The starting design was a 65-residue minibinder that laid two helices across a DUF4440 domain-containing protein from Pseudomonas.

Target sequence: MIHITEEIRSHIHDLEGRRYRAMLEGDIDTFITLSHPGLTYTHSTGVVDSLSSYVAKCMDGYYQYLNLDVPIDNIQVLGNVAIVHGRMAGEIVAGGTHKTLNNRTLSIWSSLGGEWKFLAYQPTPIK

Starting binder: MPEWYPPFMEGLRPLLRVGKRRGNVPRAERLAKKLEELGAETARLEREAEEALAERLGISPAELR

Modelled complex:
């Protein structure tokens, strides 16, 4: 049903926003709650974190977000998979090094047991 | 195993080490427990989904793997 798909898209839009807010605010508890334990979090350097390794970095204060714009461009729902196309642009400090980000992003959400969980993230730098 | 690809459930030792280094062992232990509980619940749900699918197909769960 088109109506149900739009409700799911709206829900995913809210979840993606909550994920970014949790990241920006250092709300590690919410980030874990939103995530699938098999999360693969890819950085634009090609480094891949698991949920636990990413959480450890966050608890260690590895990331500081100075300013960040994270618009959502499109959401596609295919059964119990949702694909979010967006952007991540701004300034961060990672491991003490200042970095300018300007990425197209792909986020994957998956439904299991009636709940949508953040399963994968992969950015591509925009040149 | 490729160097860049972490296991899905890596150990929780890096998190516990960070807790000691940052002087907040109780928080690190609480977060580690939260991660373990999430993993266990998700594994249970995945097994239930596999069993339901195998039943619908008339095969054993092992045949899905």
């Amino acid at each position: 049903m088109i109506h149900i798909t739009e409700e799911i898209r709206s829900h995913i839009h809210d979840l993606e926003g909550r994920r970014y807010r949790a990241m920006l605010e250092g709300d590690i508890d919410t980030f874990i709650t939103l995530s699938h334990p098999g999360l693969t979090y890819t950085h634009s350097t090609g480094v891949v974190d698991s949920l636990s390794s990413y959480v450890a970095k966050c608890m260690d204060g590895y990331y500081q977000y100075l300013n960040l714009d994270v618009p959502i461009d499109n959401i596609q729902v295919l059964g119990n998979v949702a694909i979010v196309h967006g952007r991540m642009a701004g300034e961060i400090v990672a491991g003490g090094t200042h970095k300018t980000l300007n990425n197209r992003t792909l986020s994957i959400w998956s439904s299991l047991g009636g709940e949508w969980k953040f399963l994968a993230y992969q950015p591509t730098p925009i040149k | 195993m490729p160097e860049w690809y972490p296991p899905f459930m890596e150990g929780l030792r890096p998190l516990l080490r960070v807790g000691k280094r940052r002087g907040n062992v109780p928080r690190a232990e609480r977060l580690a427990k939260k991660l373990e509980e999430l993993g266990a619940e998700t594994a249970r749900l995945e097994r239930e989904a596999e069993e339901a699918l195998a039943e619908r197909l008339g095969i054993s769960p092992a045949e899905l793997r």

Helix 1 ran past target V48 and S50 toward M59 and D60. Helix 2 set binder L31 and L35 against target I28, I32 and L51, then continued over P37 to L112. All structures and outcomes here were computed, and none was measured in the lab. Each design was made from, and compared with, the best one so far, called the parent sequence.

The replacement L35H made predicted binding far weaker. Leucine had rested against target I32, L51 and S52, whereas the histidine version could not be placed reliably. A polar ring probably suited this largely hydrophobic patch poorly.

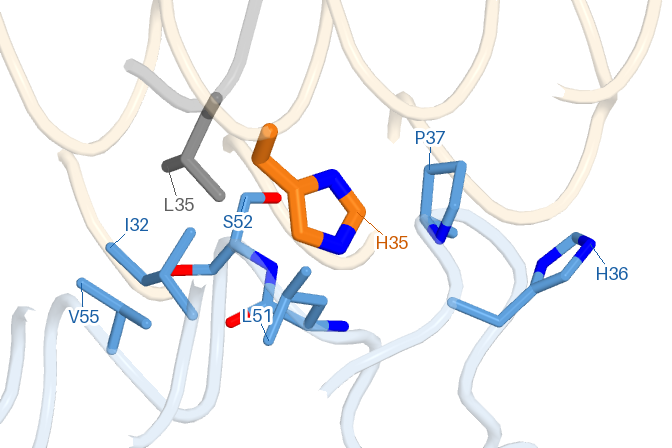
L35H overlaid on the parent's pose near target I32, L51 and S52, with the old side chain gray, the new one orange and target residues blue. Dashes in these pictures mark polar contacts in a single prediction; some don't hold up in repeat predictions, and the text doesn't count them.

E10L left the prediction about level. The glutamate had only grazed target S50, S52 and S53, and leucine found no lasting contact, so little seemed to be at stake.

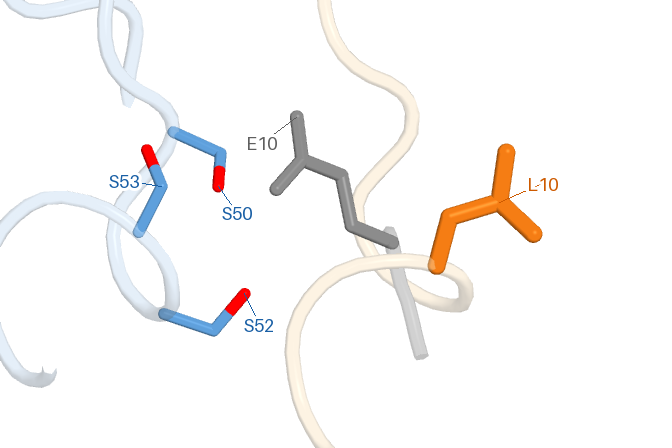
E10L beside target S50, S52 and S53.

Pairing L12V with L45H made no real difference to predicted binding. Valine brushed target S52 as leucine had, and histidine kept the contacts with target L112 and G113. Binder G11 gained a backbone hydrogen bond to target S52, while binder E46 lost its bond to target H36.

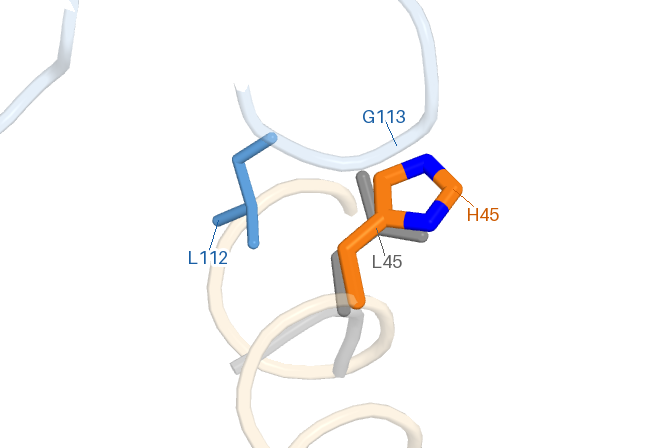
L45H with target L112 and G113.

The design with K34R and L45M came out behind in the prediction. Arginine kept lysine's contacts with target I32 and T33 and formed a salt bridge and a backbone hydrogen bond with D29. Methionine touched target L112 but no longer G113. Either replacement could have been responsible, and extra polar bonds were no guarantee of a gain.

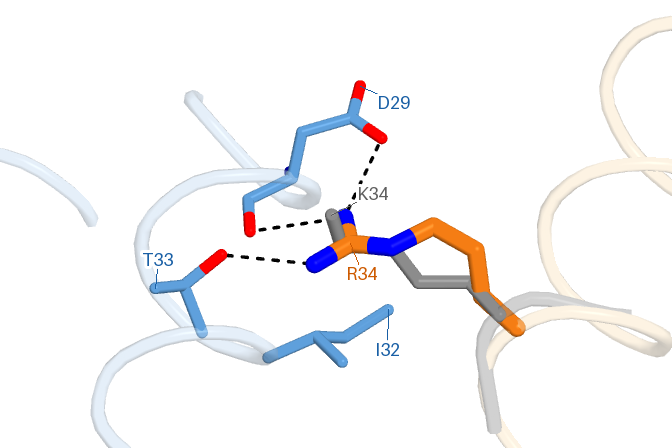
K34R with target D29, I32 and T33.

With L12V and A49R together, predicted binding was stronger, and this became the parent sequence. Arginine reached target L112, which alanine had not, while valine made no steady contact. Elsewhere, binder R22 met target D60, while the contacts from binder P6 to target D49 and binder E46 to target H36 were lost. Longer reach at position 49 was a plausible explanation, though this design did not isolate it.

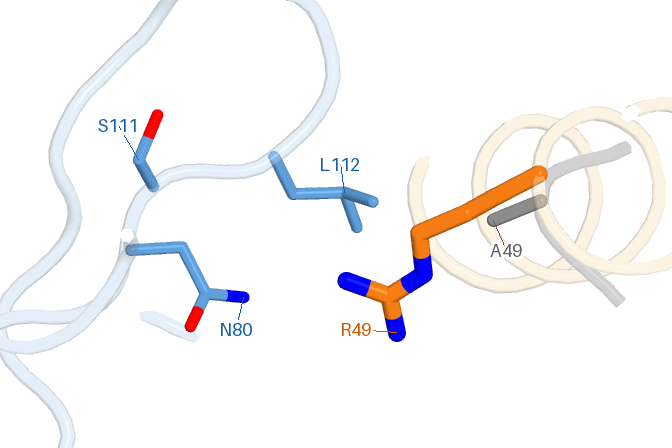
A49R with target N80, S111 and L112.

L45E was predicted to bind more weakly. Glutamate stayed against target L112 but lost G113, and binder R22 stopped packing against target D60. A charge may have been unwelcome here, although the loss of G113 had also accompanied uncharged methionine.

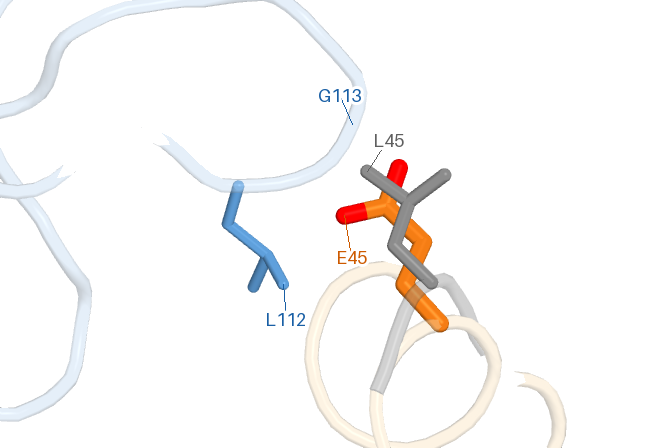
L45E with target L112 and G113.

When F8L was combined with R21Y, the modelled interface deteriorated sharply. The phenylalanine had lain against target T40 and S50 in this parent, and leucine held neither. Tyrosine exchanged a salt bridge to target D60 for contact with M59. Binder L15 and V18 also lost packing, suggesting that one or both replacements had unsettled helix 1.

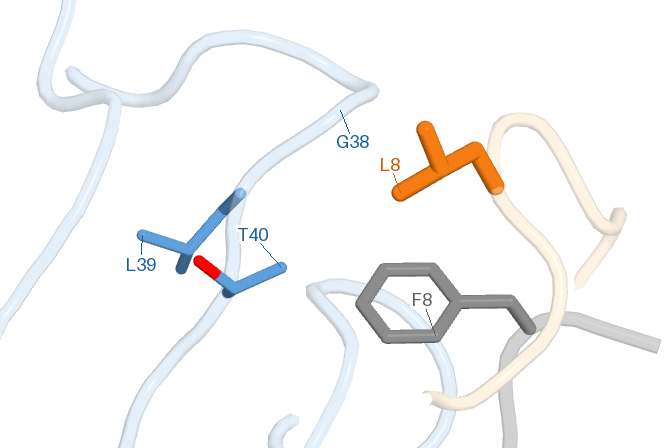
F8L near target G38, L39 and T40, with the old binder overlaid on the new pose.

V12L plus E55R finished roughly even with the parent sequence in the prediction. The restored leucine skimmed target S52, and neither residue at position 55 engaged the target. This suggested that valine had contributed little to the earlier gain, but it stayed in the parent.

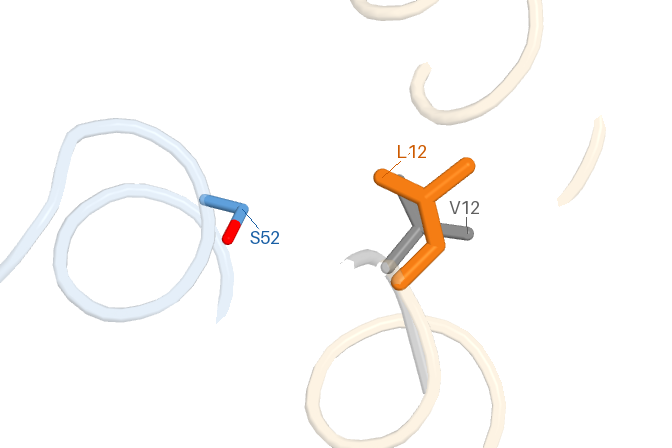
V12L beside target S52.

L31D with T42K fell far behind in the prediction. Leucine had covered target I28 and threonine had sat against target H36 and P37, but the new design had no dependable pose. Putting a carboxylate on a hydrophobic surface was a likely cost, though the long, charged lysine could also have interfered.

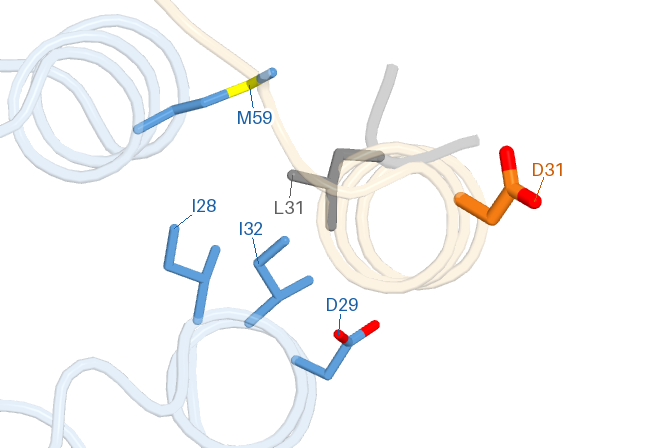
L31D overlaid on the parent's pose, with target I28, D29, I32 and M59.

Predicted binding held steady with G11D. Glycine had made only glancing contact with target S52. The aspartate version formed a backbone hydrogen bond there, and binder Y5 met target T40, but these additions brought no evident benefit and glycine was kept.

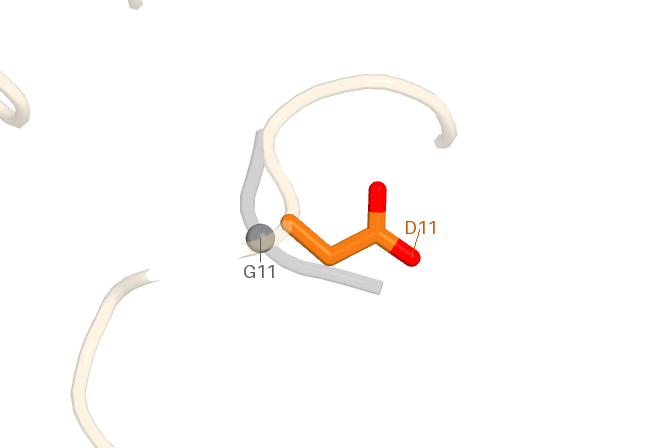
G11D, with no target residue near enough to be drawn.

The charge reversal R49E was expected neither to help nor to hurt. Glutamate leaned on target L112, as arginine had, and added a hydrogen bond to the backbone of target G113. Reach therefore seemed to matter more than the sign of the charge. Arginine stayed.

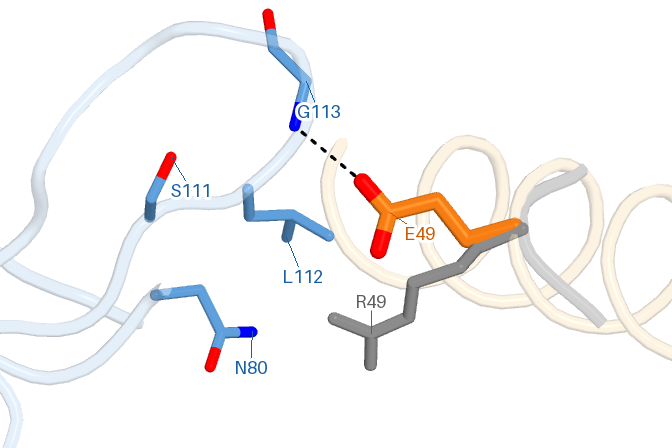
R49E with target N80, S111, L112 and G113.

P7Q came out ahead in the prediction and was carried forward. Proline had lightly touched target V48, S50 and S53, and glutamine brushed only S50, which hardly explained the gain. However, binder W4 now settled against target H36, P37 and G38, although binder R22 lost a hydrogen bond to the backbone of target D60. Removing a rigid proline may have let the start of helix 1 sit differently.

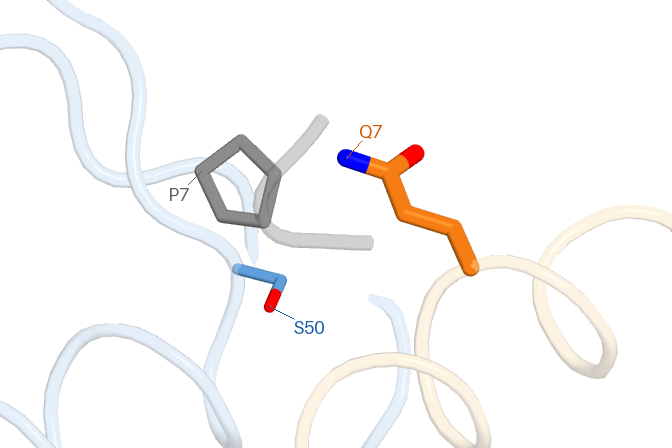
P7Q near target S50, with the old binder overlaid on the new pose.

The design carrying G11L and L38F was predicted to bind much more weakly. Position 11 remained marginal, near target S52. Phenylalanine kept leucine's contact with target P37 and added I32, S35, L51 and K117, but binder F8 lost its backbone hydrogen bond to target S52 and binder R27 left target M59. Extra bulk at either position may have disturbed the fit.

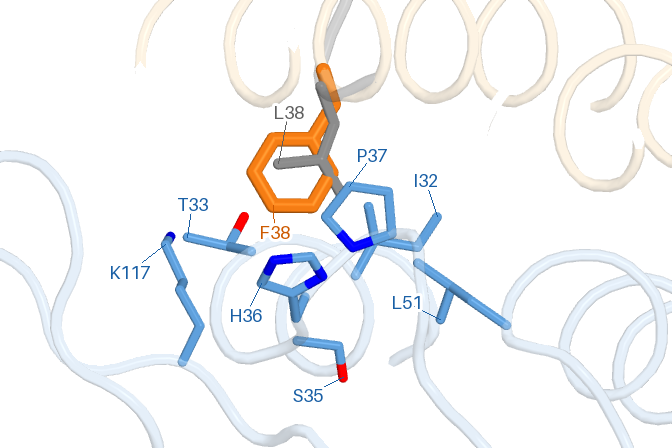
L38F among target I32, S35, P37, L51 and K117.

E3A had no appreciable effect on the prediction. That fitted a loop position where neither glutamate nor alanine held on to the target.

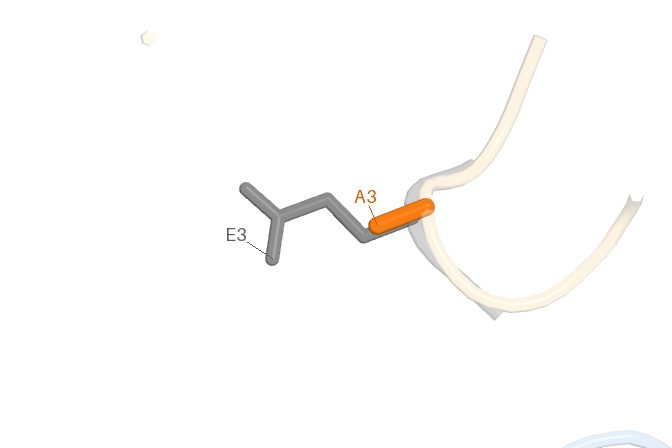
E3A, with no target residue close enough to show.

The modelled interface improved with P14M, which joined the parent sequence. Proline had made no stable contact, whereas methionine lay across target S53, A56 and K57, and binder F8 gained packing against target S52. The flexible, nonpolar side chain probably covered unused surface on the target helix, and losing proline may also have steadied the binder's own helix.

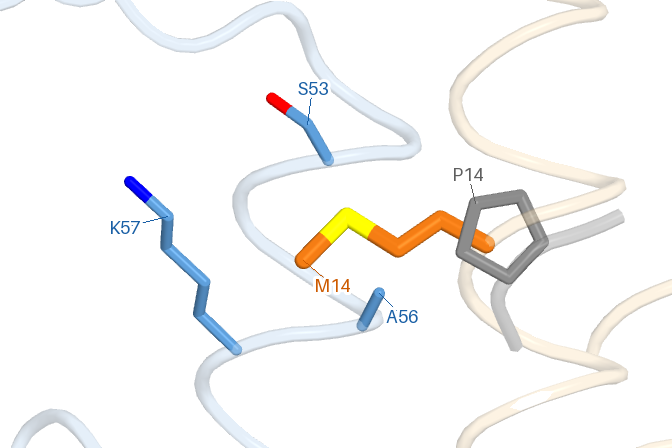
P14M with target S53, A56 and K57.

After R22N, predicted binding was much the same, and arginine was retained. It had offered target D60 both a salt bridge and a backbone hydrogen bond, while asparagine still hydrogen-bonded to that residue. Binder R21 already paired with the same carboxylate, perhaps making another positive charge dispensable.

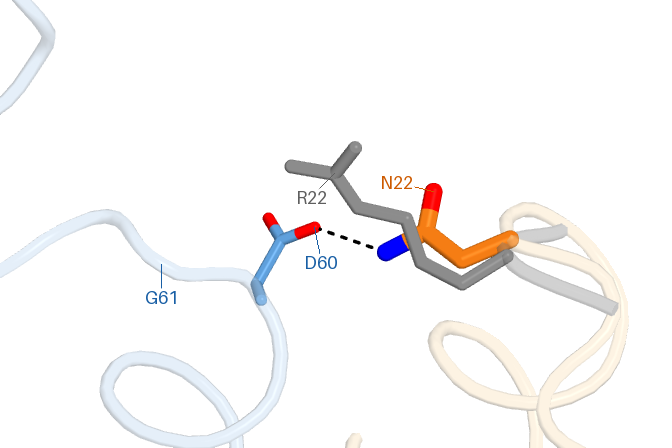
R22N with target D60 and G61.

V18I roughly tied with the parent sequence in the prediction. Isoleucine preserved valine's contacts with target M59 and D60 and also reached A56. There was apparently room for the extra carbon but little to gain from it.

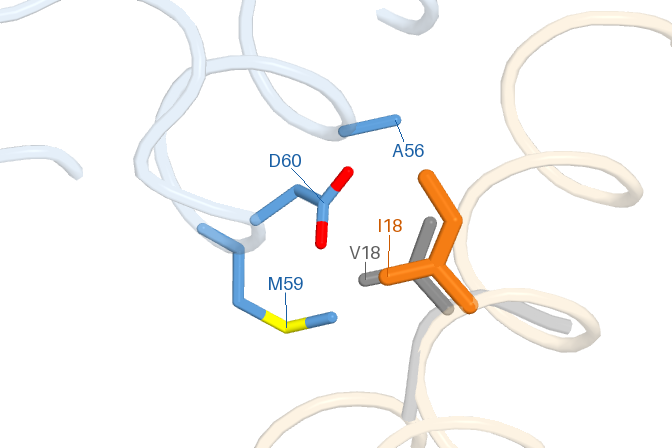
V18I with target A56, M59 and D60.

The best design overall thus carried P7Q, L12V, P14M and A49R. It was predicted to bind far more tightly than the start, with a confidently modelled interface.

Final binder: MPEWYPQFMEGVRMLLRVGKRRGNVPRAERLAKKLEELGAETARLEREREEALAERLGISPAELR

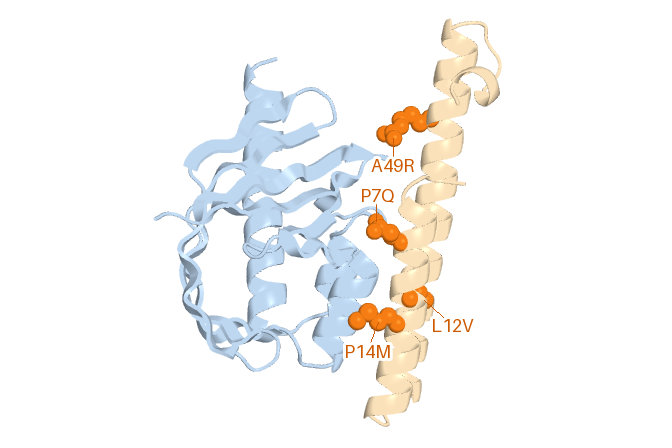
The final complex, with the target pale blue, the binder pale orange and the side chains that differ from the start as orange spheres.

For this target, the predictions favored a hydrophobic center: binder L31 and L35 against target I28, I32, L51 and V55, and binder M14, L15 and V18 along the target helix around A56 and M59. Aromatic W4 and F8 held the start of helix 1 near target P37, and glutamine at binder position 7 and methionine at 14 were each preferred to proline. Farther along helix 2, binder L38 and T42 covered target P37, while L45 and a long side chain of either charge at position 49 met target L112. Around the edge, binder R21 and R30 paired with target D60 and D29.

The predictions argued against histidine at binder position 35 and glutamate at 45. They also disfavored L31D with T42K, F8L with R21Y, G11L with L38F and, less severely, K34R with L45M, although blame within those pairs remained unresolved. Extra contacts alone were a poor guide, and the favored designs extended the interface while leaving its hydrophobic center intact.